The starting design is a helical minibinder of 94 residues, modelled with its first and fourth helices lying against a largely helical surface of an RNA polymerase sigma subunit from Myxococcota.

Target sequence: MAIIADGVNEEQVRRADFRALFRSHFRFVCVTLRRLGVRDSDVEDVAQEVFVSVHRKLDSYDATRPLELWLFGFCLRTASTYRRLARHTRLVHEETDVEIAHSEPLADDQIAAEQNRRMVLAALDAIDNDRRAVFVMHDLNEFPASQIAEMLALPVNTVYSRLRLAREEFRKAVFRIRAAQGSR

Starting binder: MAEDDPYKGLLRFIDALREYLDEFLADSSPSEPLRRVFEVLAEGEIRNKDDLREVVVRLMADGSLSELSPEERNVLDGFFNVVFGMPIEELRRR

Predicted structure:
Amino acid sequence: MAIIADGVNEEQVRRADFRALFRSHFRFVCVTLRRLGVRDSDVEDVAQEVFVSVHRKLDSYDATRPLELWLFGFCLRTASTYRRLARHTRLVHEETDVEIAHSEPLADDQIAAEQNRRMVLAALDAIDNDRRAVFVMHDLNEFPASQIAEMLALPVNTVYSRLRLAREEFRKAVFRIRAAQGSR
Amino acid sequence: MAEDDPYKGLLRFIDALREYLDEFLADSSPSEPLRRVFEVLAEGEIRNKDDLREVVVRLMADGSLSELSPEERNVLDGFFNVVFGMPIEELRRR
Repeated sequence: MAIIADGVNEEQVRRADFRALFRSHFRFVCVTLRRLGVRDSDVEDVAQEVFVSVHRKLDSYDATRPLELWLFGFCLRTASTYRRLARHTRLVHEETDVEIAHSEPLADDQIAAEQNRRMVLAALDAIDNDRRAVFVMHDLNEFPASQIAEMLALPVNTVYSRLRLAREEFRKAVFRIRAAQGSR
Repeated sequence: MAEDDPYKGLLRFIDALREYLDEFLADSSPSEPLRRVFEVLAEGEIRNKDDLREVVVRLMADGSLSELSPEERNVLDGFFNVVFGMPIEELRRR
């Protein structure tokens, strides 16, 4: 029995645990959401939605399972909802990709580095949604294929097939976007 | 298929970066400093992001990245920012 002798109740302990989780993993969630296709301008708002859902489900967290994999599940679901809503306004999403390519004309090193980061994220966004999720989980978040297969309820061979296709799509997208930006 | 090694995905990111830089510099050969950077990356036993991070931090510390043109550095920073979730210069903070 966990009797708290110094007056701290279960709700205060839960709030402290959640605040610690938020503080330690906010950046992880933001990075993950960007990889999953959430735009820079929306990422902090979508991350707040992720943590609202996490707070609501914190009591159901199985501590024997990897925390980042559990958090990734929330990111994946929230990003899927975000993209479905953005699909209804898809002109904004595609126009932003084009406008980013045109609206940054200058030779500042920070501006150029930001353009290249956005180019790589745009290449990820060009990958089919189901293939991109597996690519991000495996190649960027370093989850083993067996854990991905279990989480997504897929055969491991389907995970490997999606990885192969996603890697091809990523490579092609990088070259296409570079060709559109460069003098070719 | 035996594609459960996470560093193989990172190697494919590095391959895509190499191909991008090769095409970007099509009218000029890749600089000798850039070739050295890719040789160091290829020689490293990179099994995961932590190994890659250590190699990149070493390249920063020994001046190898400072010898690159600004354009070459900015392309590397863009790719590694997506891999690490932070700009290259922040990798030393840990």

On the binder's first helix, Phe13, Tyr20 and Phe24 pack against a surface that includes target Met119, Phe170, Val174 and Arg178. The fourth helix runs along the target from Asp109 to Leu121, while binder Glu19 and Glu90 form salt bridges with target Arg171 and Arg27. All structures and effects on binding here are computed predictions, not measurements. Each mutant is compared with the parent sequence, meaning the best design so far.

Mutating glycine 78 to lysine is strongly disfavored by the calculation. The glycine, in the fourth helix, only grazes target Ala113, Asn116, Arg117 and Val120, and the mutant has no reliable binding pose. A long side chain probably cannot fit where the helices approach so closely.

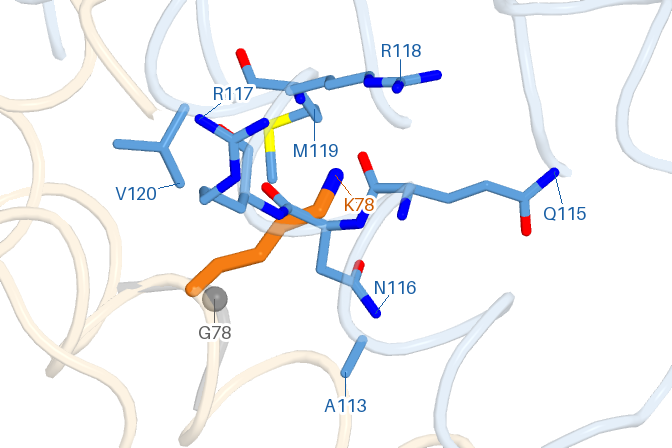
Glycine 78 to lysine, overlaid on the parent pose near target Ala113, Asn116 and Val120, with the old residue gray, the new orange and the target blue. Here and below, any dashes link polar atoms that lie close in one sampled model; the description keeps to bonds found in a majority of the models.

Asparagine 74 to tryptophan is also heavily disfavored. The asparagine, a turn earlier in that helix, packs against target Asp109, Ala112 and Ala113. With tryptophan the complex cannot be placed with confidence, which suggests too little room for the large ring.

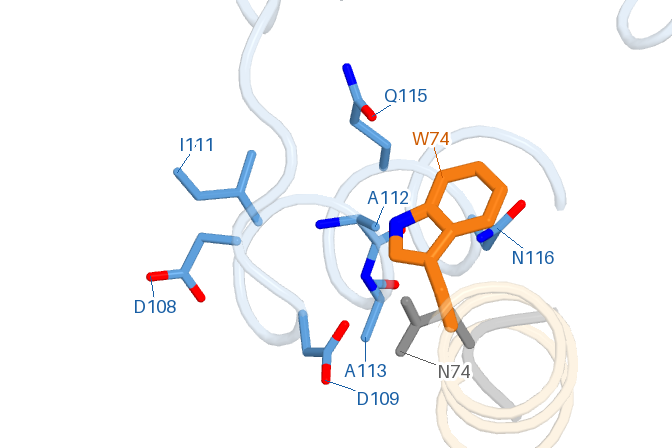
Asparagine 74 to tryptophan, overlaid on the parent pose near target Asp109, Ala112 and Ala113.

The calculation favors asparagine 74 to serine. Serine gives up target Asp109 but stays against Ala112 and Ala113, and it adds hydrogen bonding to Asn116, including through the backbone. A small polar residue seems to suit this tight spot, even though binder Asp77 and Gly85 lose their contacts with target Ala113 and Arg27. Ser74 joins the parent sequence.

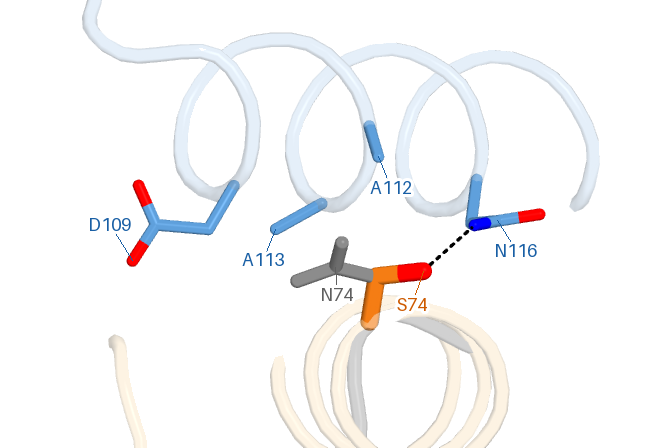
Asparagine 74 to serine, with target Asp109, Ala112, Ala113 and Asn116.

Glycine 78 to glutamate is sharply disfavored. As with lysine, the glycine's close approach to the target helix gives way to an uncertain pose. Since opposite charges fare alike, size is the likelier cause.

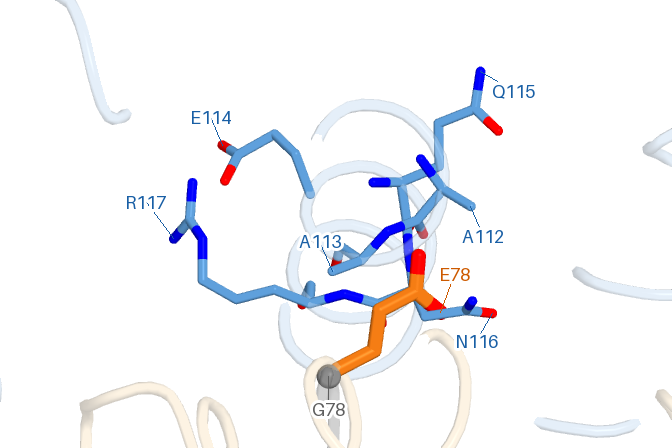
Glycine 78 to glutamate, overlaid on the parent pose near target Ala113, Asn116 and Arg117.

Phenylalanine 79 to isoleucine is disfavored by the calculation. The ring packs on target Val120 from the fourth helix, whereas isoleucine hardly reaches it, and binder Tyr20 also loses its packing on target Arg178. The shorter, branched side chain probably underfills this hydrophobic site.

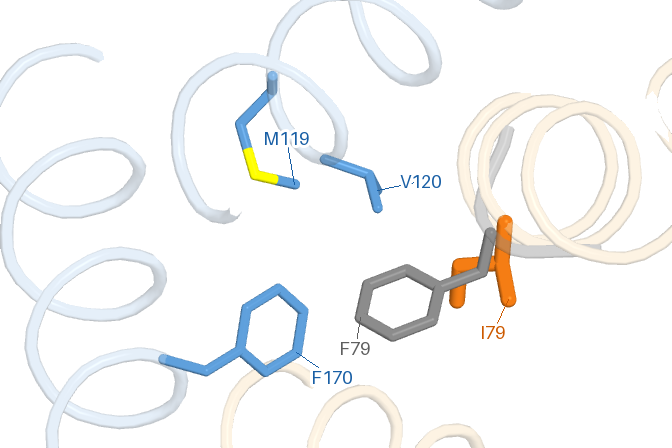
Phenylalanine 79 to isoleucine, with target Met119, Val120 and Phe170.

The calculation strongly disfavors glycine 85 to alanine. This glycine lies in the loop after the fourth helix, brushing target Val31 and Arg35, and the mutant finds no dependable pose. The loop may need a backbone conformation that glycine adopts easily, or it may lack space for a methyl group.

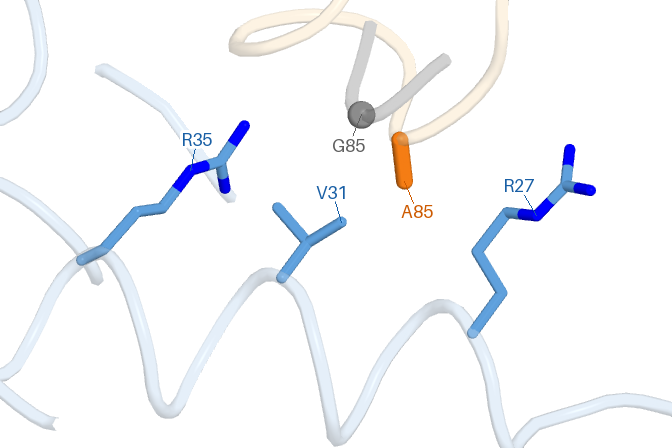
Glycine 85 to alanine, with target Arg27, Val31 and Arg35.

Glycine 9 to glutamine is disfavored by a wide margin. Early in the first helix, the glycine makes only glancing contact with target Asp139 and Arg167. Glutamine leaves the pose uncertain, perhaps because its long side chain is hard to accommodate, though the contacts do not establish a cause.

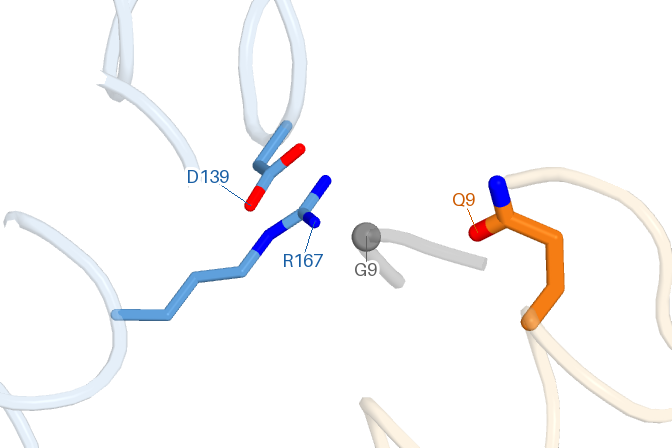
Glycine 9 to glutamine, overlaid on the parent pose near target Asp139 and Arg167.

Tyrosine 20 to phenylalanine is favored by the calculation. The ring still packs on target Met119, Val174 and Arg178 and now meets Phe175 too. Removing the hydroxyl plausibly suits these mostly nonpolar surroundings. Farther away, binder Asp4 gains packing and a hydrogen bond with target Tyr160. Phe20 is carried forward.

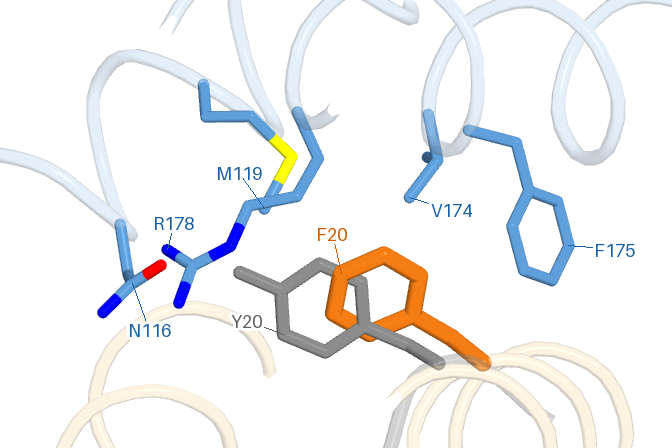
Tyrosine 20 to phenylalanine, with target Met119, Val174, Phe175 and Arg178.

Alanine 16 to isoleucine is favored as well. Alanine, in the first helix, touches target Phe170, and isoleucine extends that packing to Arg171, probably filling spare room. Elsewhere, binder Glu90 regains its salt bridge with target Arg27, and binder Arg12 loses a like-charge approach to target Arg167. Binder Phe13 and Phe79 lose packing on target Phe135 and Phe170, respectively. The parent sequence now includes Ile16.

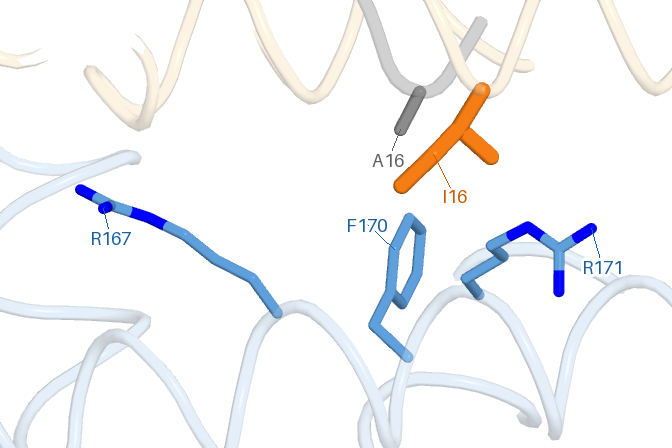
Alanine 16 to isoleucine, with target Arg167, Phe170 and Arg171.

Proline 6 to leucine leaves the calculation essentially unmoved. In this parent the proline, in the opening loop, has no consistent target contact. Leucine packs on target His138, but that peripheral contact appears to add little, and proline stays.

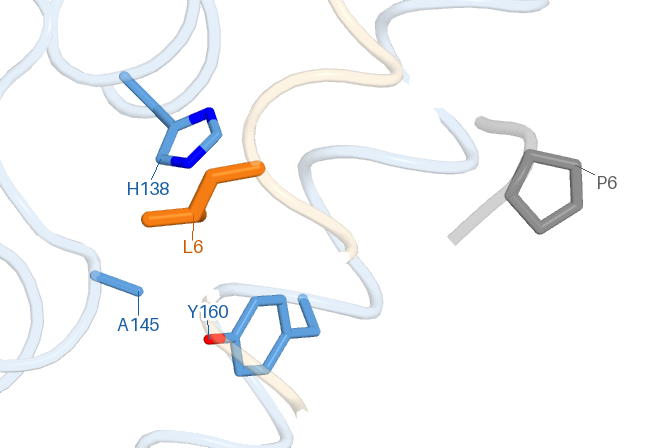
Proline 6 to leucine, with the parent binder overlaid on the new pose near target His138, Ala145 and Tyr160.

The calculation disfavors valine 75 to serine. Both residues make only faint contact with target Asn116. Binder Phe24 and Ser74 gain packing on target Phe175 and Ala113, while binder Arg12 again nears target Arg167. That repulsion, or poorer packing within the binder, could contribute, but the contacts give no clear explanation.

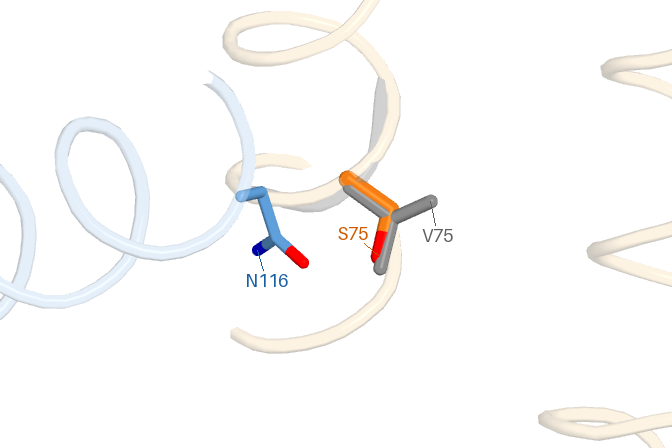
Valine 75 to serine, with target Asn116.

Phenylalanine 79 to tryptophan is favored by the calculation. Phenylalanine here packs on target Met119 and Val120, and the larger ring keeps both while reaching Phe170 and Val174, bridging two target helices. Binder Phe24, Val75 and Val82 also gain packing on target Phe175, Asn116 and Arg117, respectively. Together with the isoleucine result, this suggests a site that rewards a broad aromatic surface. Trp79 enters the parent sequence.

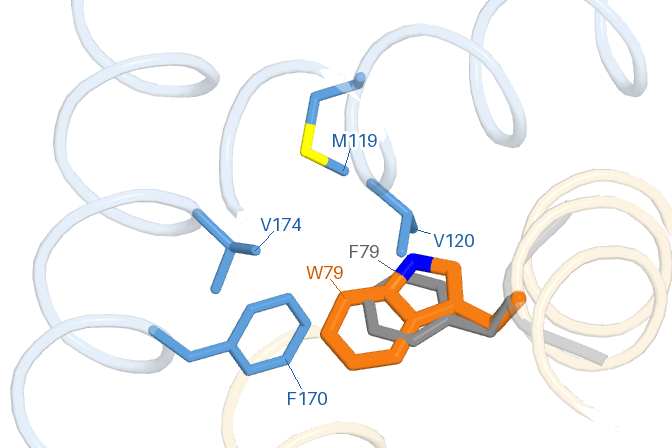
Phenylalanine 79 to tryptophan, with target Met119, Val120, Phe170 and Val174.

Lysine 49 to glutamine is neither favored nor disfavored. From the third helix, both residues hydrogen-bond to the backbone of target Leu140, pack on Glu142 and make a backbone hydrogen bond with it. Glutamine removes the positive charge near target Arg35, so that repulsion seems to cost little. Lysine is retained.

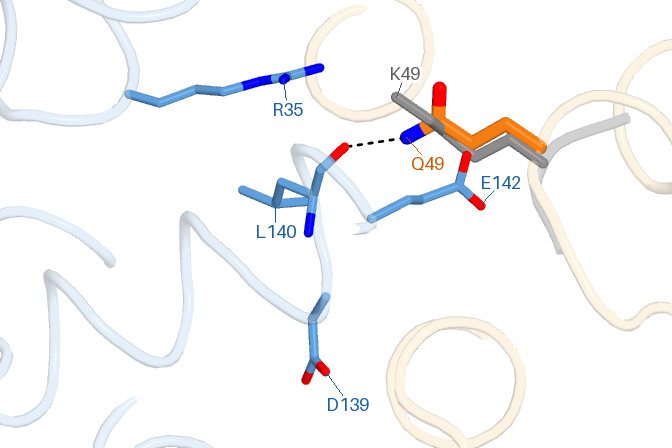
Lysine 49 to glutamine, with target Arg35, Leu140 and Glu142.

Lysine 49 to arginine likewise makes no appreciable difference. Arginine keeps the lysine's contacts, including the like charge near target Arg35, and adds a salt bridge with Glu142. The hydrogen bonds shared by all three residues may matter more than charge, and the mutation is not kept.

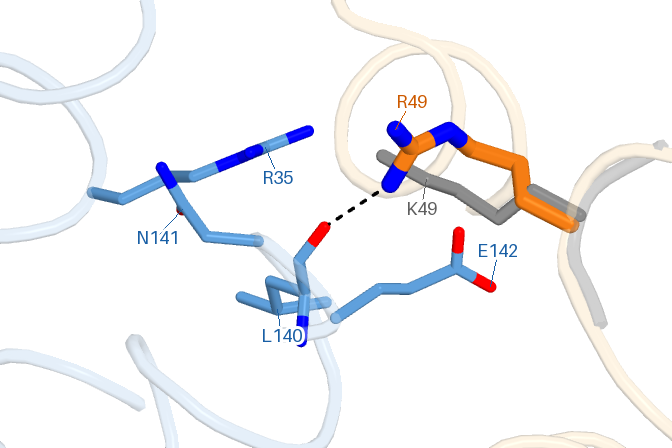
Lysine 49 to arginine, with target Arg35, Leu140 and Glu142.

The calculation is indifferent to glycine 9 to proline. Where glycine skims target Asp139 and Arg167, proline packs on Asp139 and Glu142. Binder Asp5 gains a hydrogen bond to target His138, and binder Tyr7 packs on target Leu163 and Arg167, without net benefit. A compact ring near the start of a helix may fit where glutamine does not, although the two are tested in different parents. Glycine remains.

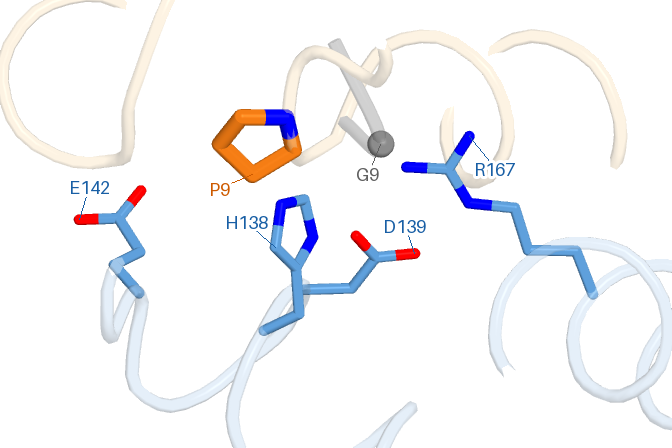
Glycine 9 to proline, with target His138, Asp139, Glu142 and Arg167.

Asparagine 48 to histidine comes out about level with the parent sequence and is not adopted. Either residue, in the loop before the third helix, scarcely touches target Glu142, so the interface probably depends little on this side chain.

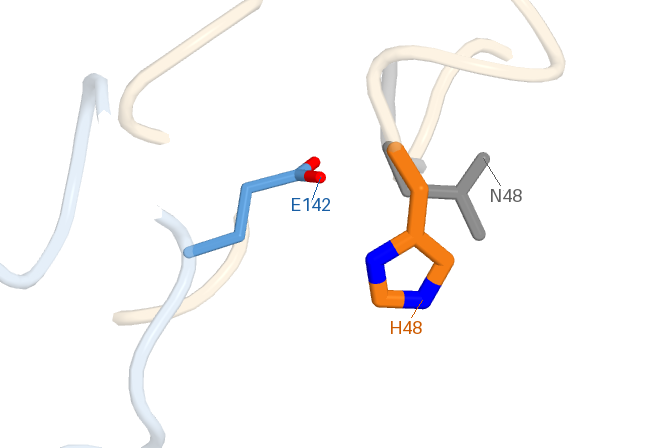
Asparagine 48 to histidine, with target Glu142.

Valine 75 to tyrosine is neutral in the calculation. Tyrosine preserves the packing on target Asn116 and adds a hydrogen bond to Arg178, while binder Ser74 regains target Ala113. Given the serine result, some nonpolar bulk may be what this position needs, and valine, which stays, already supplies it.

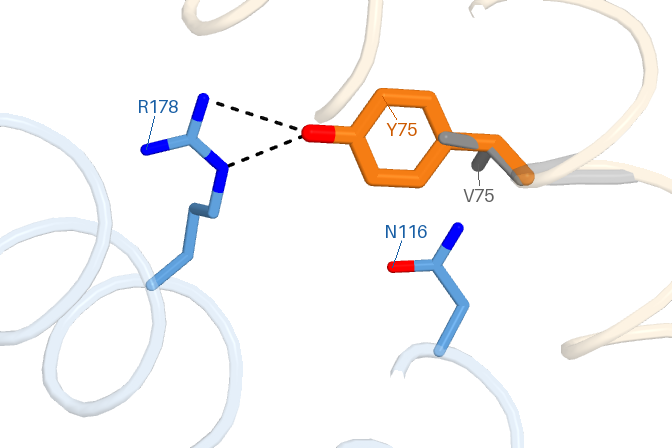
Valine 75 to tyrosine, with target Asn116 and Arg178.

For tyrosine 7 to lysine, the calculation shows no real preference. The tyrosine has no lasting target contact from the opening loop, and lysine merely brushes target His138. Neither appears to support the interface, and the parent sequence is unchanged.

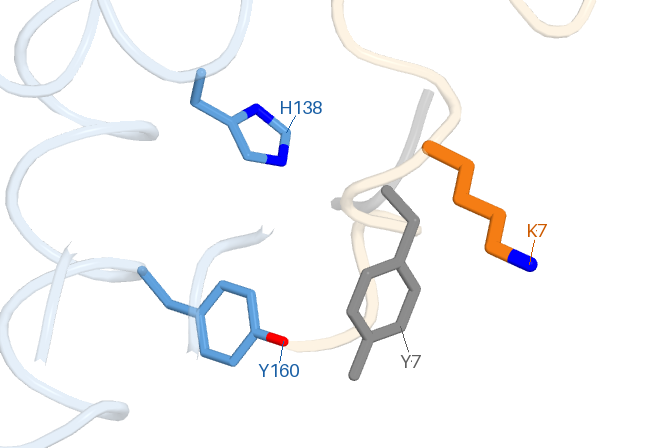
Tyrosine 7 to lysine, with target His138 and Tyr160.

The best design overall carries Ile16, Phe20, Ser74 and Trp79. It is strongly favored over the starting design, and its interface is predicted with confidence.

Final binder: MAEDDPYKGLLRFIDILREFLDEFLADSSPSEPLRRVFEVLAEGEIRNKDDLREVVVRLMADGSLSELSPEERSVLDGWFNVVFGMPIEELRRR

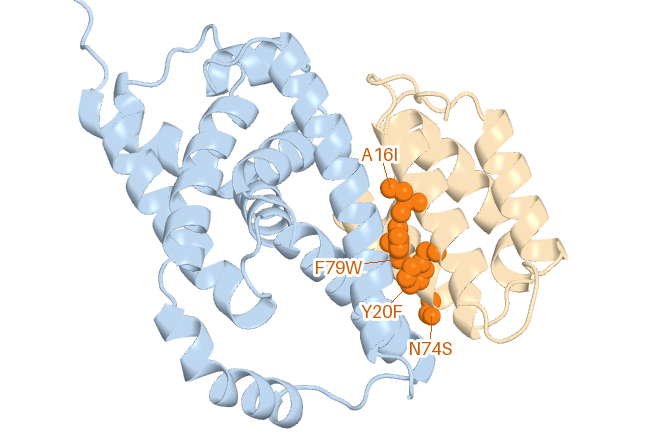
The final complex, with the target pale blue, the binder pale orange and the side chains that differ from the start as orange spheres.

For this target, the predictions favor thorough hydrophobic coverage of its Met119, Val120, Phe170, Val174 and Phe175. The binder provides it with a branched aliphatic residue at 16, phenylalanine at 20 and a large aromatic at 79, flanked by Phe13, Phe24 and Val82. At binder position 74, they favor a small residue that can hydrogen-bond to target Asn116. The modelled interface also has salt bridges from binder Glu19 and Glu90 to target Arg171 and Arg27, though no mutant tests these directly.

The predictions favor keeping glycine at binder positions 78 and 85, and avoiding tryptophan at 74, isoleucine at 79, serine at 75 and glutamine at 9. The substitutions tried at 6, 7, 48 and 49 are tolerated but bring no predicted gain in binding, even when they add a contact. The computed gains come from a closer fit along the binder's first and fourth helices.